The target is a ribosome hibernation promoting factor from Planctomycetota, or possibly one domain of it: MQVTITGRHVNVTNHVEGYARERAEKLPHYLDTISRVEVTIDREGNDYTCEYHVHAEGHDVFVAKAHDRDLTACIDLVHDKVVRQLNDWKSRIRDNHH

The starting binder is a nanobody, numbered sequentially along its chain: EVQLVESGGGLVQPGGSLRLSCAASGSLFNVVYMAWYRQAPGKGRELVAGITSAGITNYADSVKGRFTISRDNAKNTLYLQMNSLRPEDTAVYYCAFLFLDDDGDRPTNYWGQGTLVTVSS

Structure prediction before any mutation:
């Protein structure tokens, strides 16, 4: 699984990059076909914006976005949104007989 | 509501080039990802290349170095430049635009009708 973290209008420190990477590396726990996670961190005024793009084999891209004044909280918020999408999709697959 | 129309497909010899276009109409507010997928006969649809609203690109391994995704925001058009084409690139190519709701929770994809690319001697 490939993880890419990109900062726009913000200097992503090694600590923040490590935190975001650690969270992203937990995503295969929910769906083992995940091949790539792209995380974009941006700054808008006093807030950070975090956007996840999660690629899995045989599925459209999972995408979520969050904002927060605290960057690590922003990463946590967007991570939780993606996990919800992964769980919802897994439930649809189990219920889909085709 | 967004409508997408692909063009630029056709028949080309191995090693040749094509440029695909995807014209978008309607509001692009909340668009977060724009991509090209392809589907060969009897196979599933696969992601070929994508670009985020921030301009970050990604490519399938099979097309890296040969294909380039780009966009022209003034024309609301997505492009795929395909160089060094191979017979295994033969497929119907679809563009897709992905939107998020205001909360950033719920993605919705809009799809074009597709354009056929055939790479054959």
């Amino acid at each position: 699984m490939q993880v890419t973290i990109t900062g726009r209008h913000v200097n992503v420190t090694n600590h923040v990059e490590g935190y975001a990477r650690e969270r992203a590396e937990k995503l295969p726990h929910y769906l083992d076909t995940i091949s790539r996670v792209e995380v974009t961190i941006d700054r808008e005024g006093n807030d950070y914006t975090c956007e996840y793009h999660v690629h899995a084999e045989g599925h459209d891209v999972f995408v979520a976005k969050a904002h927060d004044r605290d960057l690590t909280a922003c990463i946590d918020l967007v991570h939780d949104k993606v996990v919800r999408q992964l769980n919802d999709w897994k439930s649809r697959i189990r219920d889909n007989h085709h | 509501e967004v409508q997408l129309v692909e063009s630029g497909g056709g028949l080309v010899q191995p090693g040749g080039s094509l440029r695909l276009s995807c014209a978008a109409s309607g509001s692009l507010f909340n668009v977060v990802y724009m991509a090209w997928y392809r589907q060969a006969p009897g196979k599933g649809r696969e992601l070929v290349a994508g670009i985020t609203s921030a301009g970050i690109t990604n490519y399938a391994d099979s097309v890296k170095g040969r294909f380039t995704i780009s966009r022209d925001n003034a024309k609301n058009t997505l492009y795929l430049q395909m160089n060094s084409l191979r017979p295994e690139d033969t497929a119907v190519y679809y563009c897709a635009f992905l939107f998020l709701d205001d909360d950033g929770d719920r993605p919705t994809n809009y799809w074009g009708q597709g354009t056929l690319v055939t790479v054959s001697s």

All structures and outcomes here are computed, and none has been measured in a lab.

## Step 1: CDR1 and CDR3

How does the binder respond to Y33V/D105E/P107I/N109D?

Prediction: It ranks far worse than the starting design, our baseline, and the model cannot place it reliably. In the baseline, Y33 rests on target H53 and V61, D105 forms salt bridges with target K81 and R84, and P107 touches target Q85. Valine gives up the aromatic ring, and N109D turns a hydrogen-bond partner of target D60 into a potentially repelling acid. Either could contribute.

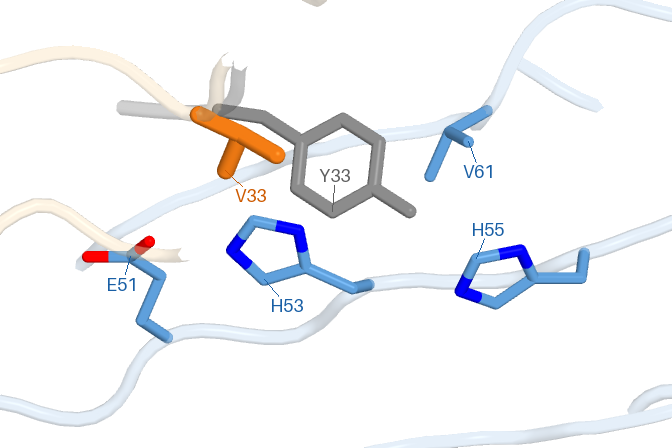
Y33V overlaid on the baseline pose near E51, H53, H55 and V61, with the old side chain gray, the new one orange and target residues blue. Throughout, dashed lines are the polar contacts of just the one model drawn; the text counts only contacts that most of the models share.

## Step 2: A hydroxyl in CDR2

What does A54S do on its own?

Prediction: It is expected to hurt, and the binding mode becomes uncertain. Binder A54 hydrogen-bonds to target R8 through its backbone, which serine could also do, so the contacts don't explain the loss.

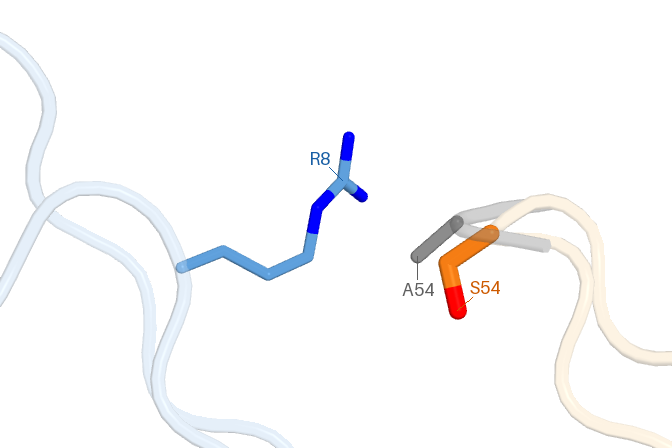
A54S beside target R8.

## Step 3: Larger side chains

Is there room for Y59W/L100Y/G104Q?

Prediction: The variant scores far below the baseline, with no dependable placement. Binder Y59 has no lasting contact, but in CDR3, L100 lies against target V63 and A64, and G104 makes a backbone-to-backbone hydrogen bond with target K65. Added bulk may disturb that close approach.

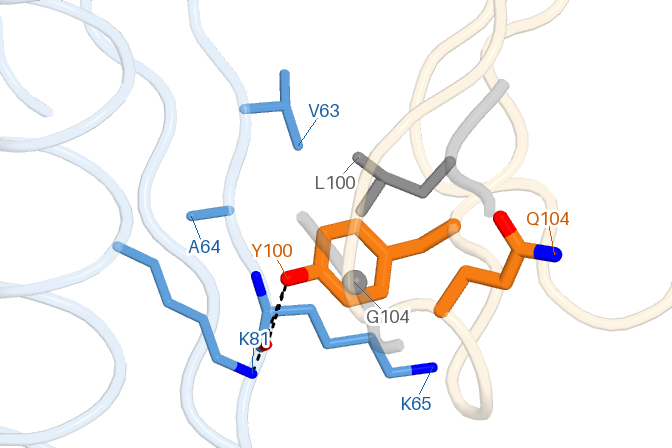
L100Y and G104Q with target V63, A64, K65 and K81.

## Step 4: Polar residues and a proline

What happens with Y33D/L98T/G104P/D105S?

Prediction: The set is predicted to be strongly deleterious, and no clear pose emerges. Binder Y33 and L98 cover target V61 and V63, nonpolar surface that polar replacements should suit less well. Proline also removes the backbone NH at 104, and serine the charge that paired with target K81 and R84.

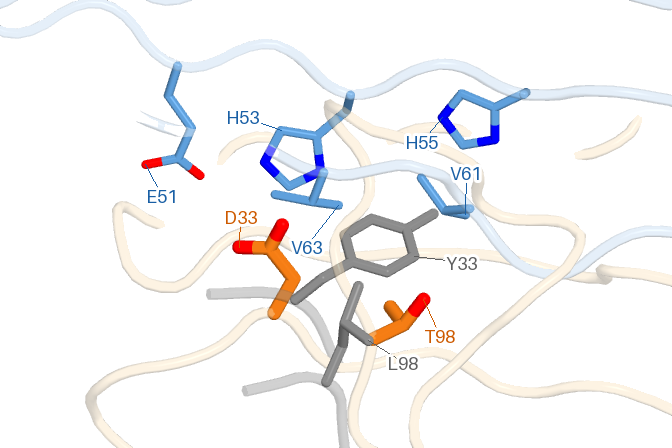
Y33D and L98T overlaid on the baseline pose near target H53, V61 and V63.

## Step 5: Hydrophobic swaps

How does V32L/I56V/Y59W/P107M fare?

Prediction: It ranks far worse, and its position on the target is unresolved. Binder V32 touches target V63, I56 grazes target T6 and T40, and P107 meets target Q85. The replacements are all hydrophobic, so shape may be at fault, but the contacts single out no cause.

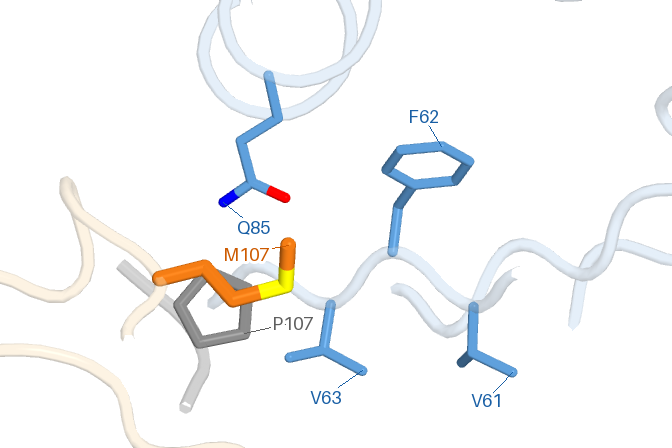
P107M near target V61, F62, V63 and Q85.

## Step 6: A shorter side chain at 98

Does L98V change anything?

Prediction: It is predicted to be neutral, so the baseline stays. Valine keeps leucine's contact with target V63 and adds V61. Binder Y33 and L47 pick up target H55, while D105 loses its salt bridge to target R84. The gains and the loss may cancel.

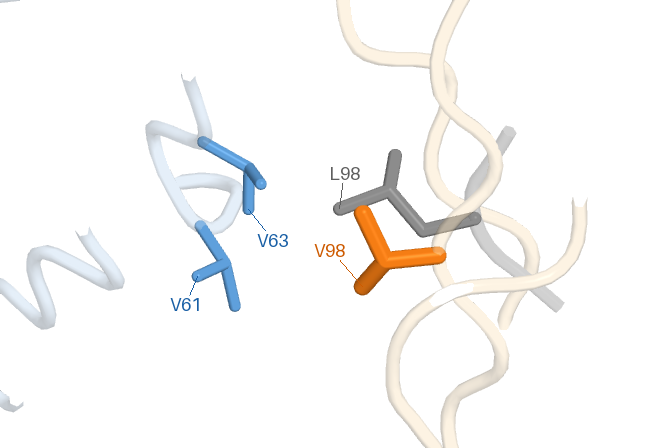
L98V with target V61 and V63.

## Step 7: All three loops

What is the effect of V32I/Y33F/I56P/L100K?

Prediction: It is expected to hurt badly, leaving no trustworthy pose. The CDR1 substitutions are conservative, but proline constrains the CDR2 backbone, and lysine brings charge to where binder L100 covered target V63 and A64. Those two look more disruptive, though neither is tested alone.

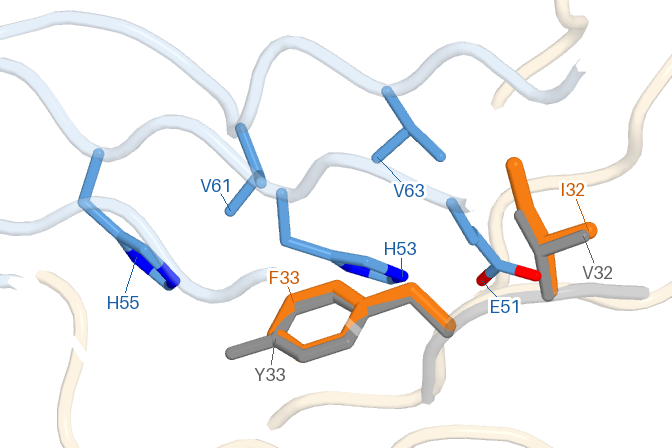
Y33F and V32I overlaid on the baseline pose near target H53, V61 and V63.

## Step 8: A pair of histidines

Where does Y33H/L100I/G104A/P107H land?

Prediction: It scores below the baseline and cannot be docked with confidence. Histidine offers a smaller, more polar ring than binder Y33 to target H53 and V61. Isoleucine and alanine may reshape CDR3 where it runs along target V63 to K65, but the blame cannot be divided.

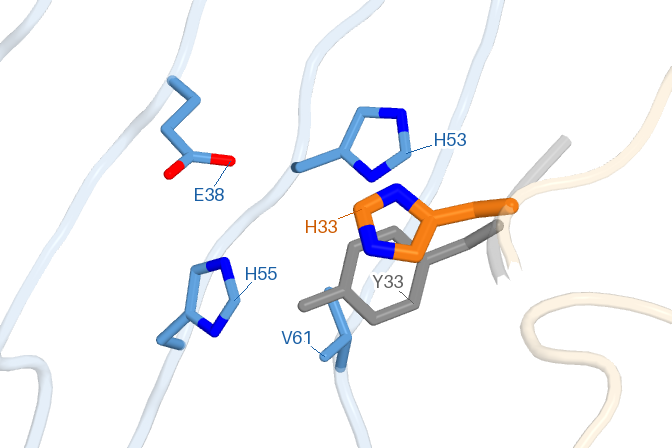
Y33H overlaid on the baseline pose near target E38, H53, H55 and V61.

## Step 9: Position 107

What does P107I do alone?

Prediction: It ranks about level with the baseline and is not kept. Isoleucine trades proline's contact with target Q85 for the hydrophobic F62 and V63. Binder N58 also reaches target R36, and L98 reaches target V61. This substitution alone therefore does not account for step 1.

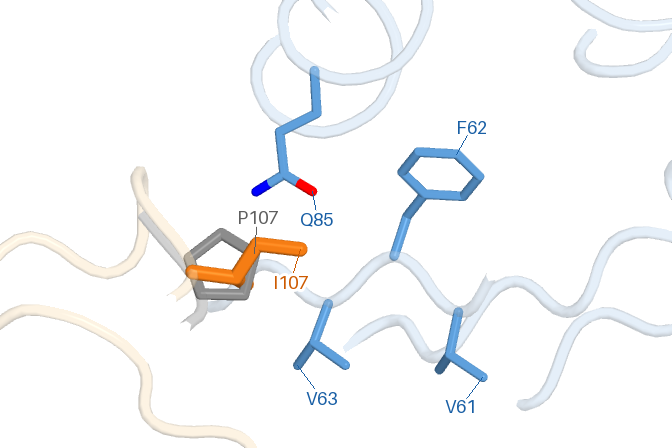
P107I with target V61, F62, V63 and Q85.

## Step 10: Tryptophans in CDR2

How does the complex respond to Y33L/A54W/T57I/N58W?

Prediction: The set is predicted to stabilize the complex, and it becomes the baseline. Binder W54 exchanges alanine's backbone hydrogen bond to target R8 for broad contact with R8, T40, I41 and D42. W58 lies against target R36 and H55, which asparagine only brushed. L33 keeps target V61 but loses H53, and position 57 still makes no lasting contact.

Flat indole rings suit arginine and histidine side chains, so the tryptophans are a plausible source of the gain, although neither is isolated.

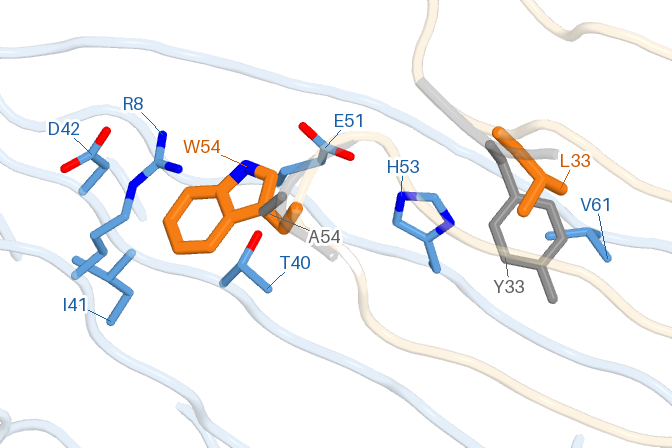
A54W and Y33L with target R8, T40, I41, D42, H53 and V61.

## Step 11: Position 99

What follows from F99L?

Prediction: It ranks worse than the new baseline, with an uncertain pose. Binder F99 has no persistent contact with the target, so the interface offers no explanation. Its ring may support CDR3 from within.

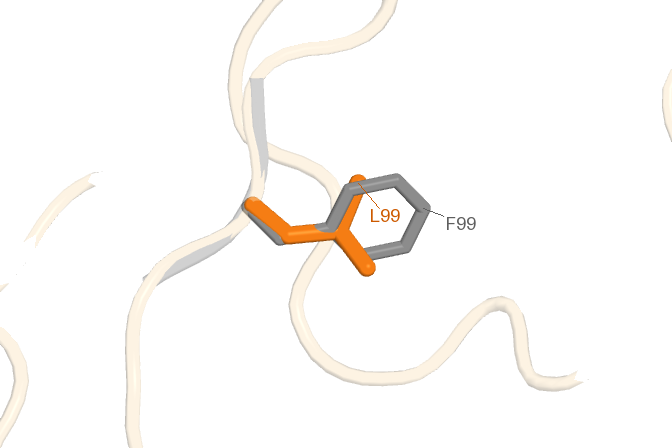
F99L, with no target residue near enough to draw.

## Step 12: CDR2 and CDR3

What comes of W54L/L98P/P107V?

Prediction: The combination is predicted to be highly deleterious, and the model settles on no binding mode. Leucine probably covers less of target R8 and T40 than binder W54 does. Proline at 98 may distort the base of CDR3, beside target V63.

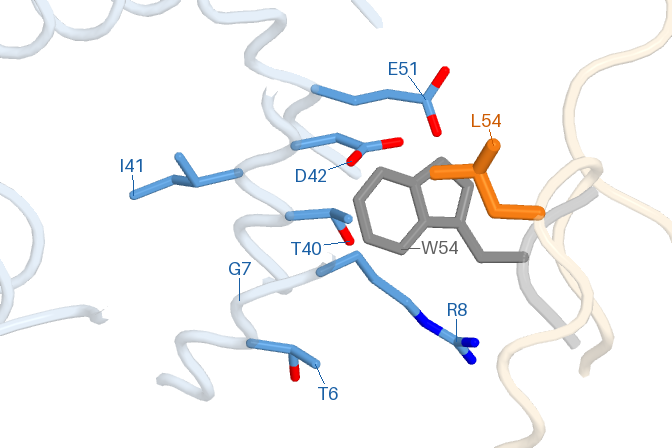
W54L near target R8, T40, I41 and D42.

## Step 13: A charge in CDR1

What does V32R do?

Prediction: It scores far above the baseline and is carried forward. Binder V32 had come to touch both E51 and V63 on the target, but could not answer the glutamate's charge. Arginine forms a salt bridge with E51 and keeps the V63 contact, which apparently outweighs sitting near the positive target K65.

Target D60 also draws in the binder, with a salt bridge from framework R45, contact from W111 and a restored hydrogen bond from N109. As a lone substitution, V32R earns the credit.

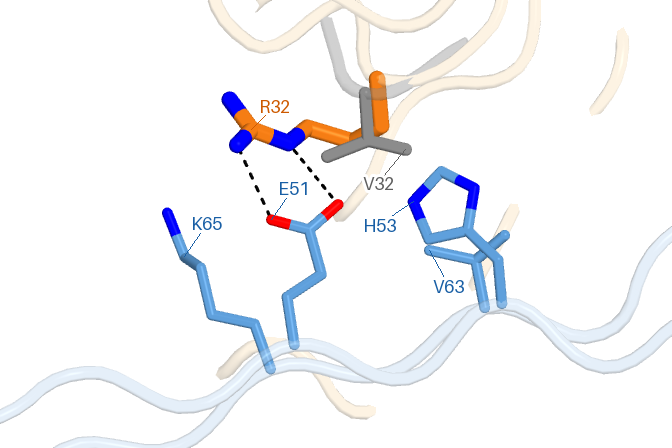
V32R with target E51, H53, V63 and K65.

## Step 14: Glycines at 54 and 98

How does T52S/W54G/L98G/L100I compare?

Prediction: It is expected to hurt substantially, and no reliable complex is found. Binder W54 now spans target R8, T40, E51 and H53, while L98 covers target V63. Glycine removes both side chains, and serine trims T52 beside target H53. Lost packing is a likely cause.

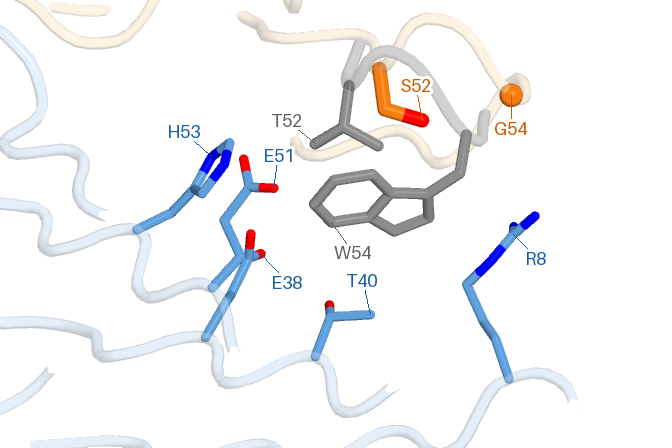
W54G and T52S overlaid on the baseline pose near target R8, T40, E51 and H53.

## Step 15: Basic side chains

What about R32K/L100N/G104K/D105R?

Prediction: It ranks far worse, without a convincing placement. Lysine at 32 could in principle still pair with target E51. However, binder K104 and R105 bring positive charge toward target K65, K81 and R84, where repulsion is likely, and N100 offers a polar group to target V63 and A64.

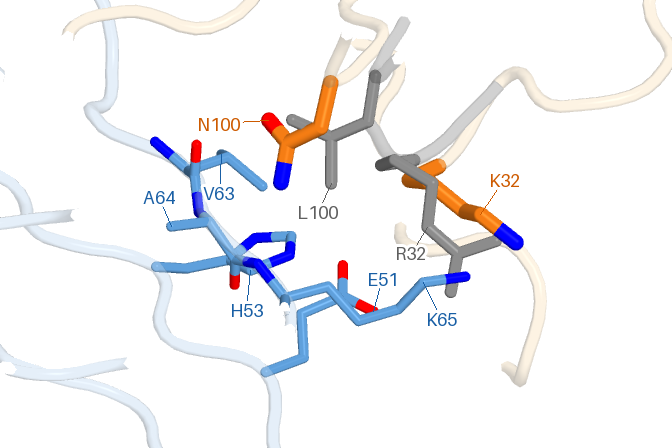
R32K and L100N overlaid on the baseline pose near target E51, V63, A64 and K65.

## Step 16: Two glutamates and a lysine

What is the result of M34E/I56K/D105E?

Prediction: The set is predicted to be beneficial and becomes the baseline. Binder I56 only skimmed target T6, E38 and T40, whereas K56 forms a salt bridge with E38, despite the nearby positive R36. Binder E105 keeps the salt bridge to target R84 and the backbone hydrogen bond to Q85, and still touches K81 without bridging to it. Position 34 has no regular contact before or after. The new charge pair may drive the gain, but it is not tested separately.

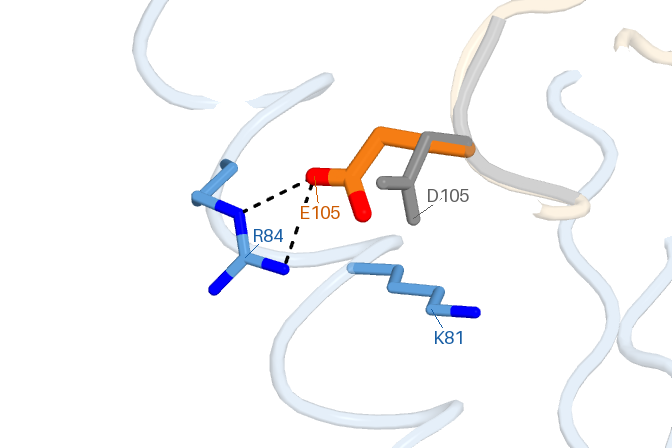
D105E with target K81 and R84.

## Step 17: Positions 32, 100, 103 and 107

How does R32G/L100V/D103R/P107L perform?

Prediction: It is predicted to destabilize the complex severely, leaving the pose undetermined. Glycine removes the salt bridge to target E51, and valine shortens the binder's reach toward target V63, A64 and K65. Binder D103, whose backbone hydrogen-bonds to target K81, becomes a positive residue that may repel it.

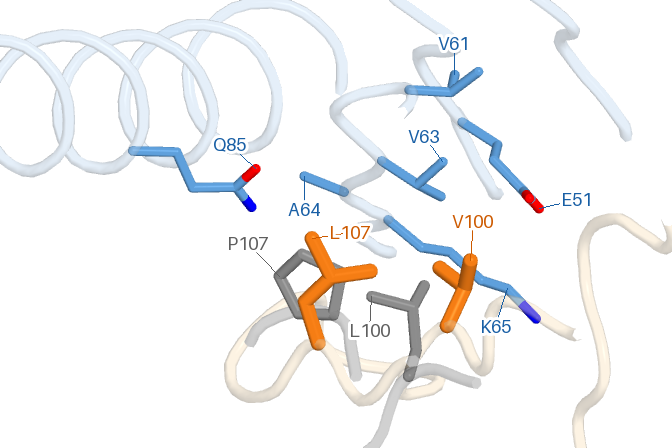
P107L and L100V overlaid on the baseline pose near target V63, A64, K65 and Q85.

## What this target wants

The best design comes from step 16 and carries V32R/Y33L/M34E/A54W/I56K/T57I/N58W/D105E. It ranks far better than the start, with a confidently predicted interface: EVQLVESGGGLVQPGGSLRLSCAASGSLFNVRLEAWYRQAPGKGRELVAGITSWGKIWYADSVKGRFTISRDNAKNTLYLQMNSLRPEDTAVYYCAFLFLDDDGERPTNYWGQGTLVTVSS

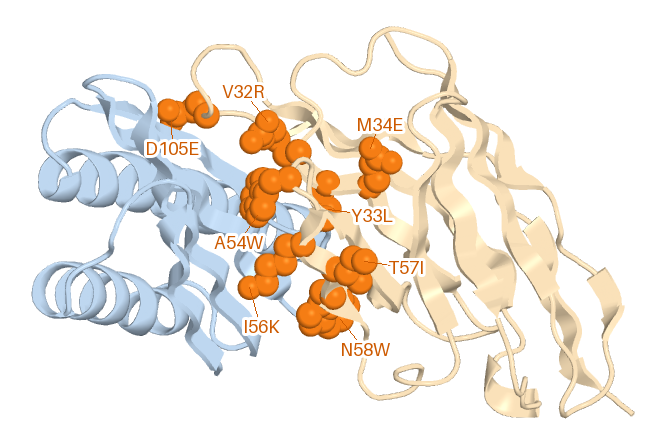
The final complex, with the target pale blue, the binder pale orange and side chains that differ from the start as orange spheres.

The predictions favor matching the target's charges. The clearest case is arginine at binder position 32, paired with target E51. With less direct evidence, they favor lysine at 56 for target E38 and an acid at 105 for target K81 and R84. Target D60 is held by binder Y37, R45, N109 and W111.

They also favor broad packing across the target's strands. Tryptophans at binder 54 and 58 cover the surface around target R8, T40, H53, R36 and H55, while leucines at 33, 98 and 100 cover target V61, V63 and A64. Valine at 98 and isoleucine at 107 were each tolerated on the starting design.

Binder G104, whose backbone pairs with target K65, is best left alone, as is F99. The predictions also argue against serine at 54, positive charge at 103 to 105, and polar residues, glycine or proline in place of those leucines. Apart from A54S and F99L, these warnings come from grouped substitutions, so they are less certain for any single position.